The target is a bacterial HMA domain-containing protein.

Target sequence: MAQKVVREWLVPDMTCDGCVQAIRRSLSGLAGVEQVAIELNTKRVQVQFDPTQILADAIQQRIEQAGFTPQPAPPTEGE

Starting binder sequence: NFNFPSPEARRLHEKARREIFRGIREMERRGKDAEVVRIRAEGVFRAFGQGKISERIFASHVRKIHRVIRAQ

Predicted starting complex, target first:
Amino acid sequence: MAQKVVREWLVPDMTCDGCVQAIRRSLSGLAGVEQVAIELNTKRVQVQFDPTQILADAIQQRIEQAGFTPQPAPPTEGE
Amino acid sequence: NFNFPSPEARRLHEKARREIFRGIREMERRGKDAEVVRIRAEGVFRAFGQGKISERIFASHVRKIHRVIRAQ
């Protein structure tokens, strides 16, 4: 049974709407990535993925290959 | 309608834009997928021309975009 995993990265050098679109585009092509939510104001990239198809490290490496510096981040609670 | 803070900033923007988009066109000619780097470059140049990012942040993006292009 496929289980969905949600992980989040801080991407401090995501500084404009073009950066958001580039990251979204780079992740949309990965098999196993199901949803991508990006918040520019908080520099957060959240990805829902199927861990039988892709691991969090590969998602992080794809963001690095797009030229950004992602850092793993804990989930935000509240708002 | 972009406005630049000085003639020097305008010249730097125009030079960087020409160099980066030439590199992107070379990637496309070689059959590489340039869509991600093109999206980033267009957004960075727009944000700099609108005054939304500083010259220092702009230069940092330009260096990273060049690195991505060279890696292809």
């Amino acid at each position: 049974m496929a289980q969905k995993v949600v992980r989040e990265w801080l991407v401090p050098d995501m500084t404009c709407d073009g950066c958001v679109q580039a990251i979204r585009r780079s992740l949309s092509g990965l098999a196993g990535v199901e949803q991508v939510a990006i918040e520019l104001n908080t520099k957060r990239v959240q990805v829902q993925f199927d861990p039988t198809q892709i691991l969090a490290d590969a998602i992080q490496q794809r963001i690095e290959q797009a030229g950004f510096t992602p850092q793993p981040a804990p989930p935000t609670e509240g708002e | 309608n972009f406005n630049f803070p000085s003639p020097e900033a305008r010249r730097l923007h125009e030079k960087a834009r020409r160099e980066i988009f030439r590199g992107i066109r070379e990637m496309e000619r070689r059959g590489k997928d340039a869509e991600v780097v093109r999206i980033r470059a267009e957004g960075v140049f727009r944000a700099f021309g609108q005054g939304k990012i500083s010259e220092r942040i702009f230069a940092s993006h330009v260096r990273k975009i060049h690195r991505v292009i060279r890696a292809q």

All structures here are computed, and each outcome comes from comparing modelled interfaces, not from measurement.

## Trial 1: Positions 39 and 57

What does Ile39Leu/Ile57Ala do to the starting binder? The pair is predicted to be tolerated, with about the same affinity, so the starting binder remains the working design.

In the binder's second helix, Leu39 rests against target Gln21, Ala22 and Arg25 just as its isomer Ile39 does. In the third helix, the small Ala57 gives up the isoleucine's contact with target Thr15, but binder Ile53 now packs there, which may compensate.

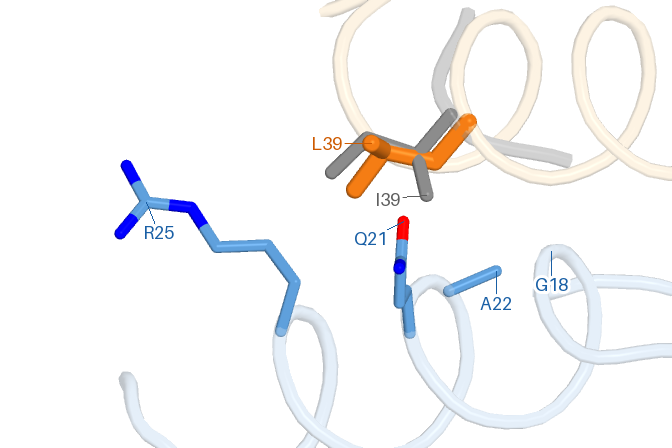
Ile39Leu near target Gln21, Ala22 and Arg25, with the old side chain gray, the new one orange and target residues blue. Each close-up shows one of several predicted models, with close polar atoms joined by dashes; the text follows the consensus of the predictions, so the two can differ.

## Trial 2: Positions 57 and 61

How does the binder fare with Ile57His/His61Trp? Predicted affinity is much lower, and the edits are dropped.

Both original residues meet Thr15 in a target loop, Ile57 by packing and His61 through a hydrogen bond. The variant cannot be placed reliably on the target, so its contacts are unknown. A polar ring at 57 and a bulky one at 61 may fit poorly around the small threonine, though either could be responsible.

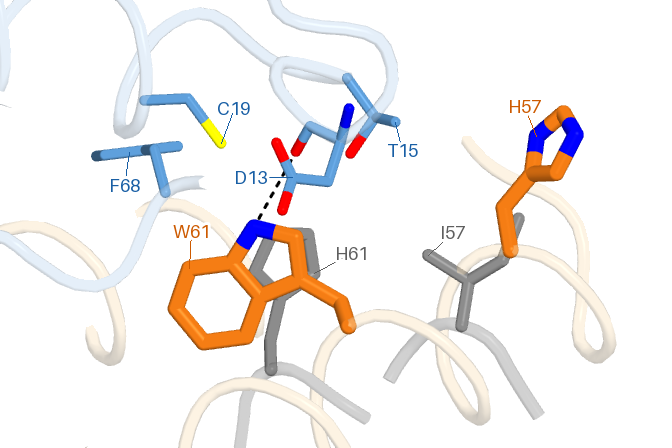
Ile57His/His61Trp near target Asp13, Thr15, Cys19 and Phe68.

## Trial 3: Positions 35 and 36

What follows from Glu35Gln/Val36Leu? This combination is predicted to be damaging and is not kept.

In the binder's second helix, Glu35 forms a salt bridge with target Arg25, while Val36 lies against target Ala22, Arg25 and Ser26. Glutamine has the length of glutamate without its charge, and leucine needs more room than valine. Weaker attraction or crowding could explain the loss, but the variant's position is too uncertain to tell.

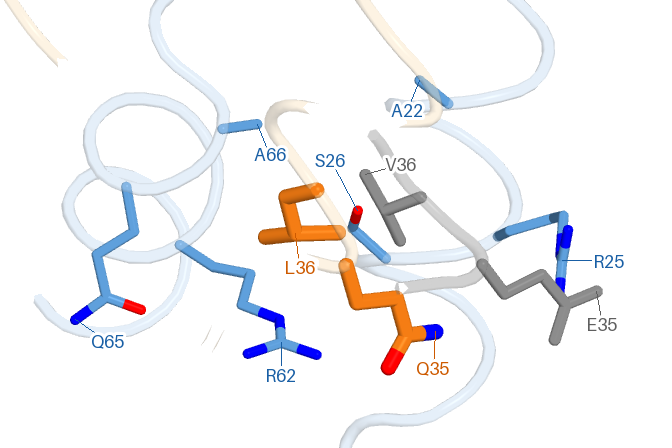
Glu35Gln/Val36Leu near target Ala22, Arg25, Ser26 and Ala66.

## Trial 4: Positions 61 and 64

What is the effect of His61Lys/Lys64Pro? Predicted affinity is far lower, so the working design stands.

These third-helix residues hold a target loop, His61 hydrogen bonding to Thr15 and Lys64 forming a salt bridge with Asp13. No dependable binding arrangement emerges for the variant. A flexible lysine may not reproduce the histidine's geometry, while proline removes the charge at 64 and, lacking a backbone NH, tends to disrupt helices.

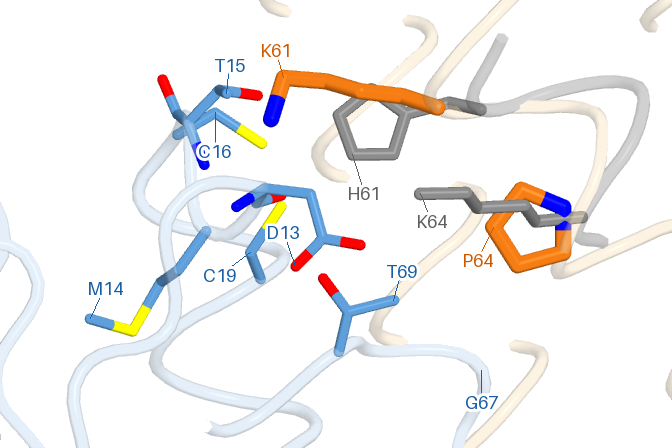
His61Lys/Lys64Pro near target Asp13 and Thr15, with the variant laid onto the earlier design's pose.

## Trial 5: Position 40

What happens with Arg40Gln alone? The edit is predicted to be damaging, and arginine stays.

From the binder's second helix, Arg40 hydrogen bonds to the backbone of target Ala66 and Gly67 and packs against Gly67 and Phe68. The modelled complex becomes uncertain with glutamine. Although it can also donate hydrogen bonds, it is shorter and may neither reach that backbone nor cover as much surface.

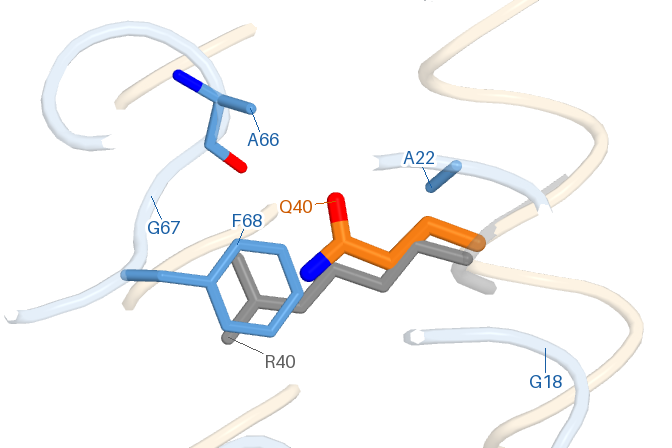
Arg40Gln near target Ala66, Gly67 and Phe68.

## Trial 6: Position 53

How does Ile53Tyr compare with the working design? Its predicted affinity is lower, and it is set aside.

Ile53 sits in a binder loop and only grazes target Thr15. That faint contact does not explain the loss, and the tyrosine variant has no trustworthy placement to inspect. The larger ring might crowd the interface or disturb the binder's own loop.

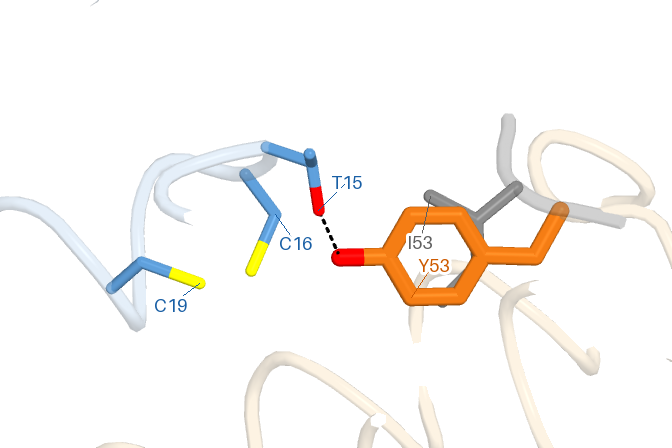
Ile53Tyr near target Thr15, Cys16 and Cys19.

## Trial 7: Positions 35 and 40

What comes of Glu35Arg/Arg40Val? Together they are predicted to be damaging, and neither is retained.

The first edit puts a positive charge where binder Glu35 pairs with target Arg25, inviting repulsion. The second leaves a short side chain that cannot make Arg40's hydrogen bonds to the backbone of target Ala66 and Gly67. Both are plausible causes, though the model leaves the variant's docking unresolved.

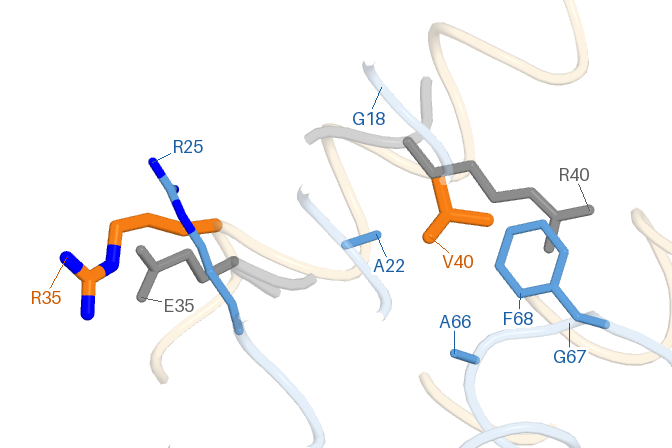
Glu35Arg/Arg40Val near target Arg25, Ala66, Gly67 and Phe68.

## Trial 8: Positions 35 and 53

Where does Glu35Gly/Ile53Val leave the binder? Predicted affinity is lower, so nothing is carried forward.

Glycine removes the side chain that bridges to target Arg25 and tends to loosen a helix. Valine trims a loop residue that only brushes target Thr15. The glycine looks the likelier cause, but the edits are not separated and the new contacts cannot be read reliably.

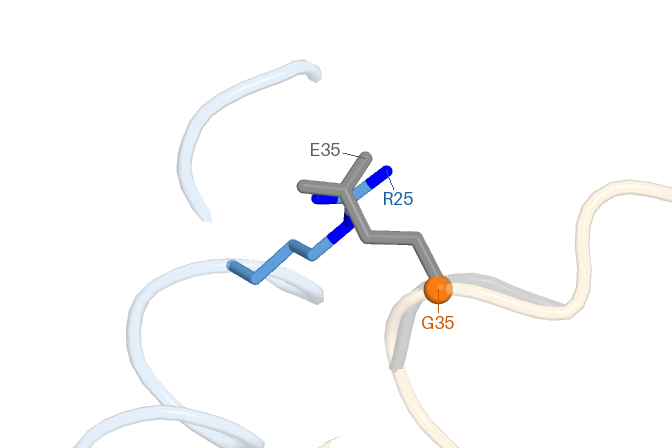
Glu35Gly beside target Arg25.

## Trial 9: Positions 35 and 61

What does the model make of Glu35Asn/His61Met? The pair is predicted to be severely damaging and is discarded.

Neutral asparagine cannot replace Glu35's salt bridge with target Arg25, and methionine is a poor substitute for His61 as a hydrogen-bond partner of target Thr15. Weakening both polar anchors at once may be why the binder finds no well-defined position.

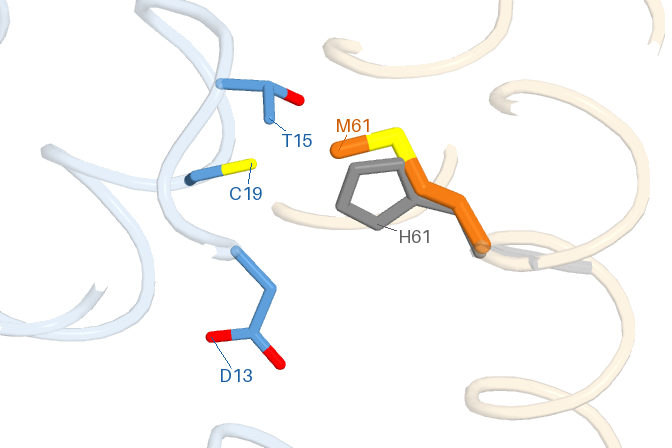
His61Met near target Asp13, Thr15 and Cys19, with the variant laid onto the earlier design's pose.

## Trial 10: Positions 35 and 64

How does Glu35Arg/Lys64His affect the design? It leaves predicted affinity lower, and the working design is unchanged.

Binder Glu35 and Lys64 pair with opposite charges on the target, Arg25 and Asp13 respectively. Arginine reverses the charge at 35, while histidine is shorter than lysine and mostly neutral at physiological pH. Both salt bridges are probably lost, although the modelled complex is too doubtful to show it.

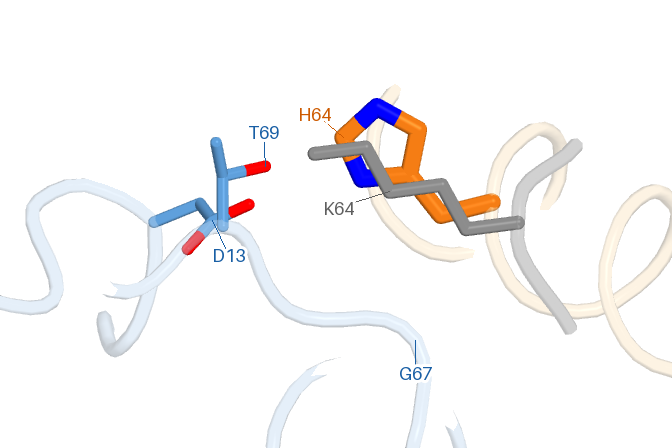
Lys64His near target Asp13, Gly67 and Thr69.

## Trial 11: Positions 35 and 64 again

What about Glu35Lys/Lys64Gln? These edits are predicted to be damaging and are left behind.

The binder's placement is again uncertain. Lys35 would bring a like charge toward target Arg25, and Gln64 could offer target Asp13 a hydrogen bond but no opposing charge. Together with trial 10, this suggests that charge matching matters, without showing which site matters more.

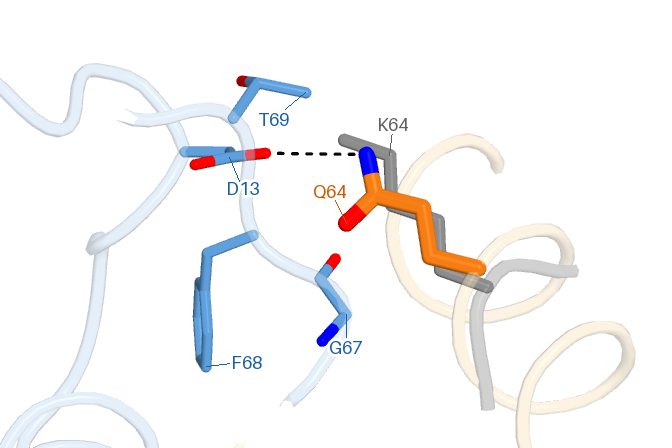
Lys64Gln near target Asp13, Gly67, Phe68 and Thr69.

## Trial 12: Positions 35 and 45

What results from Glu35Asp/Phe45Leu? Predicted affinity is higher, and the variant becomes the working design with both edits.

Asp35 keeps the salt bridge to target Arg25 but loses the packing that glutamate makes against it. Unlike the earlier replacements here, it remains negative, and its shorter chain may hold the charge with less freedom to move. Position 45, also in the second helix, has no lasting target contact as either residue. The contacts do not explain the gain, which could come from either edit.

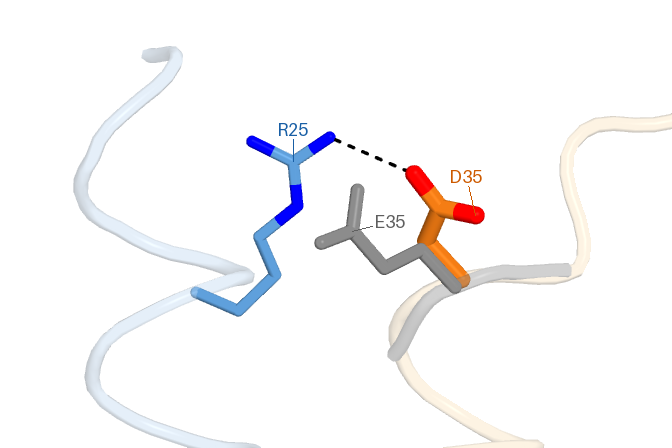
Glu35Asp beside target Arg25.

## Trial 13: Positions 40 and 61

How does the new working design respond to Arg40Glu/His61Tyr? The pair is predicted to be highly damaging and is not adopted.

Binder Arg40 still hydrogen bonds to the backbone of target Ala66 and Gly67 and packs against Phe68. Glutamate cannot donate hydrogen bonds to backbone carbonyls and may be repelled by them. Tyrosine's hydroxyl lies farther out than His61's nitrogens and may miss target Thr15. These remain inferences, since no credible complex is obtained.

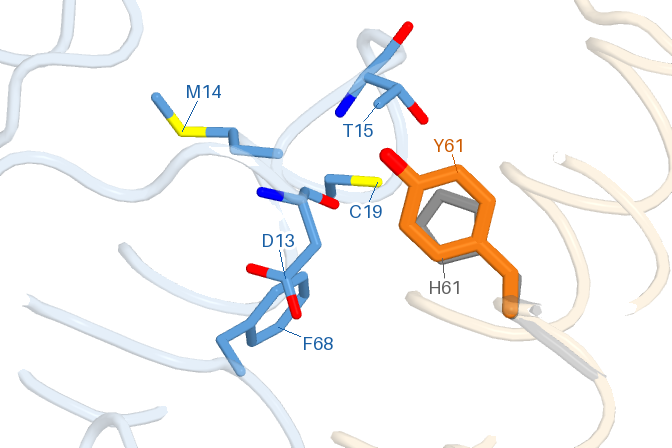
His61Tyr near target Asp13, Thr15 and Phe68, with the variant laid onto the earlier design's pose.

## Trial 14: Positions 47 and 68

What does Ala47Met/Val68Trp bring? Predicted affinity is much lower, and both original residues stay.

Ala47, in the binder's second helix, packs against target Cys16. Val68, in the third, lightly skims target Gln65, Ala66 and Gly67. Both replacements are considerably larger, and the variant does not settle convincingly on the target. One or both sites may lack room for the added bulk.

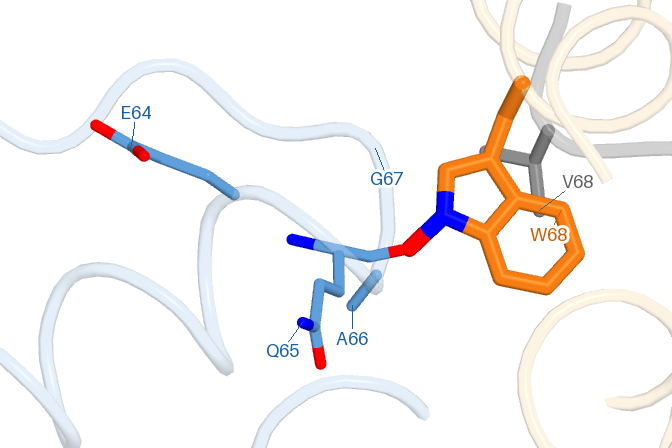
Val68Trp near target Gln65, Ala66 and Gly67.

## Trial 15: Positions 40 and 64

What happens under Arg40Gln/Lys64His? The combination is predicted to be strongly damaging, so it is dropped.

The edits remove the binder's long arginine from the backbone of target Ala66 and Gly67, and its lysine from target Asp13, leaving the docking uncertain. Arg40Gln alone causes a smaller loss in trial 5. The missing salt bridge may add to it here, although the working design has changed in between.

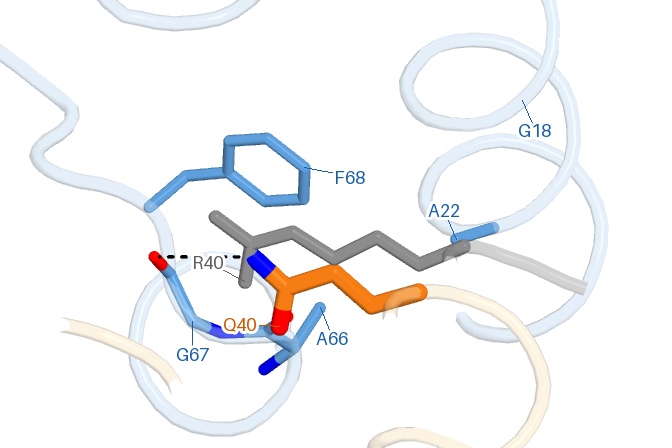
Arg40Gln near target Ala22, Ala66, Gly67 and Phe68.

## Trial 16: Positions 40 and 57

How does Arg40Val/Ile57Leu turn out? Predicted affinity is far lower, and the working design holds.

Valine lacks Arg40's hydrogen-bond donors and may be too short to pack against target Phe68. Leucine reshapes the side chain that rests on target Thr15. Since even alanine at 57 is tolerated in trial 1, position 40 is the stronger suspect, but no reliable model of the variant confirms this.

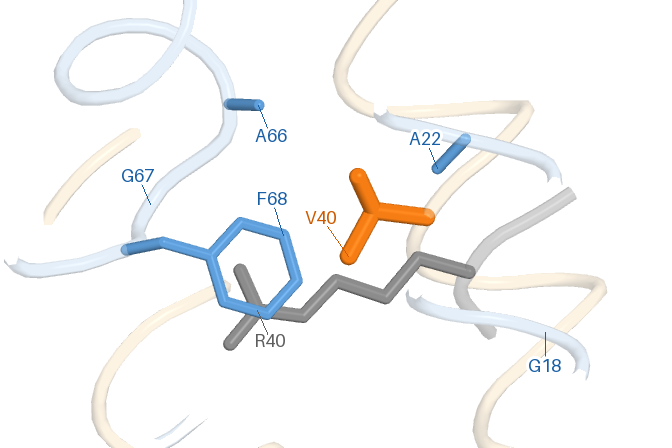
Arg40Val near target Ala22, Ala66, Gly67 and Phe68.

## Trial 17: Position 40

What does Arg40Phe do on its own? It is predicted to be advantageous and joins the working design.

Phe40 gives up the hydrogen bonds to the backbone of target Ala66 and Gly67, keeps the contact with Phe68 and adds packing against Ala22. Binder Lys64 also gains packing against target Asp13. The hydrogen bonds are therefore dispensable in the model. A flat ring probably covers this nonpolar patch better than arginine, whereas glutamine, glutamate and valine may be too polar or too small.

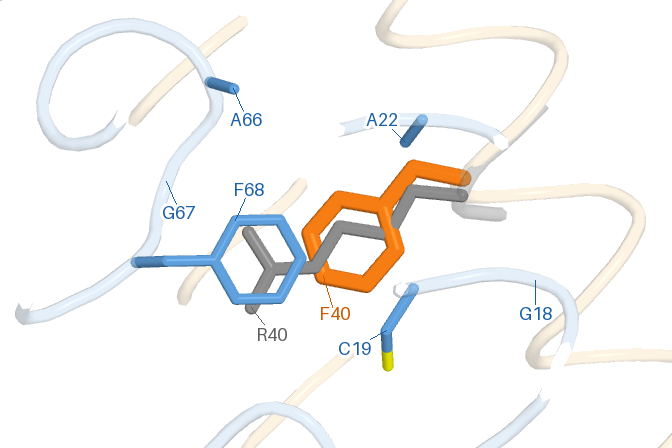
Arg40Phe near target Ala22, Ala66, Gly67 and Phe68.

## Trial 18: Positions 40 and 72

What is the result of Phe40Tyr/Gln72Asn? Predicted affinity is higher, and both edits enter the working design.

Tyr40 packs against target Ala22 and Phe68 as phenylalanine does, with no hydrogen bond to the target seen for its hydroxyl. Position 72, at the binder's C-terminus, makes no persistent target contact before or after. The ring evidently still fits, but the contacts do not account for the improvement or assign it to either edit.

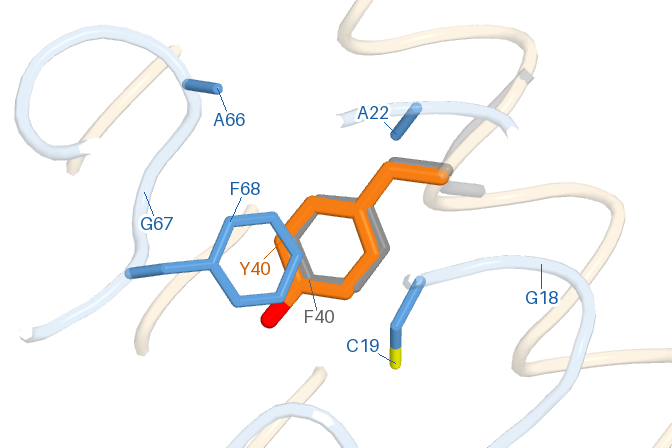
Phe40Tyr near target Ala22, Gly67 and Phe68.

## Trial 19: Positions 40 and 67

How does Tyr40Trp/Arg67Lys fare? It is predicted to be very damaging, and the working design is retained.

Trp40 keeps the packing against target Ala22 and Phe68 and extends it to Cys19 and Gly67. In the binder's third helix, however, Lys67 loses Arg67's glancing contact with target Gly67, and Lys64 no longer packs against target Asp13. The larger ring may wedge that helix away, though the edit at 67 could also contribute. Touching more of the target need not mean fitting it better.

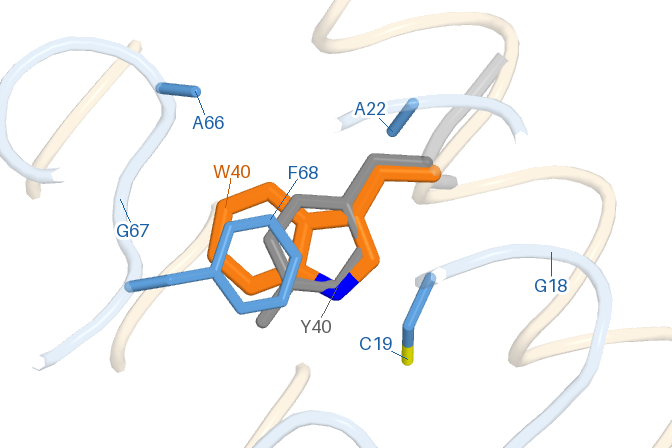
Tyr40Trp near target Cys19, Ala22, Gly67 and Phe68.

## What the predictions favor

The best design overall comes from trial 18 and carries Glu35Asp/Arg40Tyr/Phe45Leu/Gln72Asn relative to the start. Its predicted affinity is much higher than the starting binder's, and its interface is modelled with confidence.

Final binder sequence: NFNFPSPEARRLHEKARREIFRGIREMERRGKDADVVRIYAEGVLRAFGQGKISERIFASHVRKIHRVIRAN

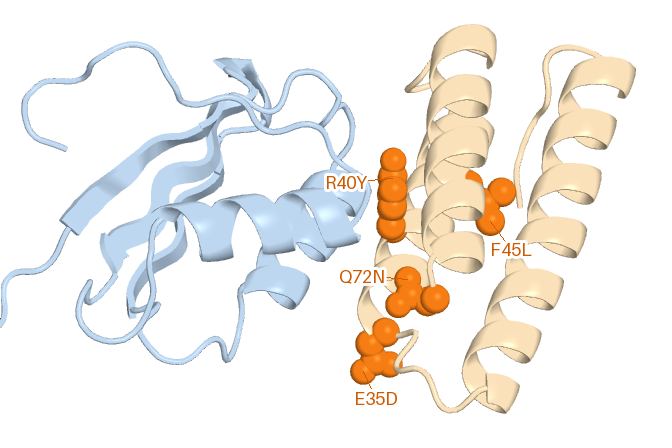
The whole final complex, with the target pale blue, the binder pale orange and the side chains that differ from the start as orange spheres.

On the binder's second helix, the predictions favor a single aromatic ring at position 40, tyrosine or phenylalanine, against target Ala22 and Phe68. This is the only improvement isolated by a single edit. Position 35 appears to need a negative charge facing target Arg25, with aspartate in the best design. Aliphatic side chains complete this face: Val36 against target Ala22, Arg25, Ser26 and Ala66, and isoleucine or leucine at 39 against target Gln21, Ala22 and Arg25.

On the third helix, the predictions favor His61 hydrogen bonding to target Thr15 and Lys64 pairing with target Asp13. Every variant that replaces either fares worse, though each also carries a second edit. Ile57 packs against target Thr15 but seems more negotiable.

The predictions argue against glutamine at 40 and tyrosine at 53. With the caution due to paired edits, they also disfavor neutral or positive residues at 35, valine, glutamate or tryptophan at 40, proline at 64, and added bulk at 36, 47 or 68.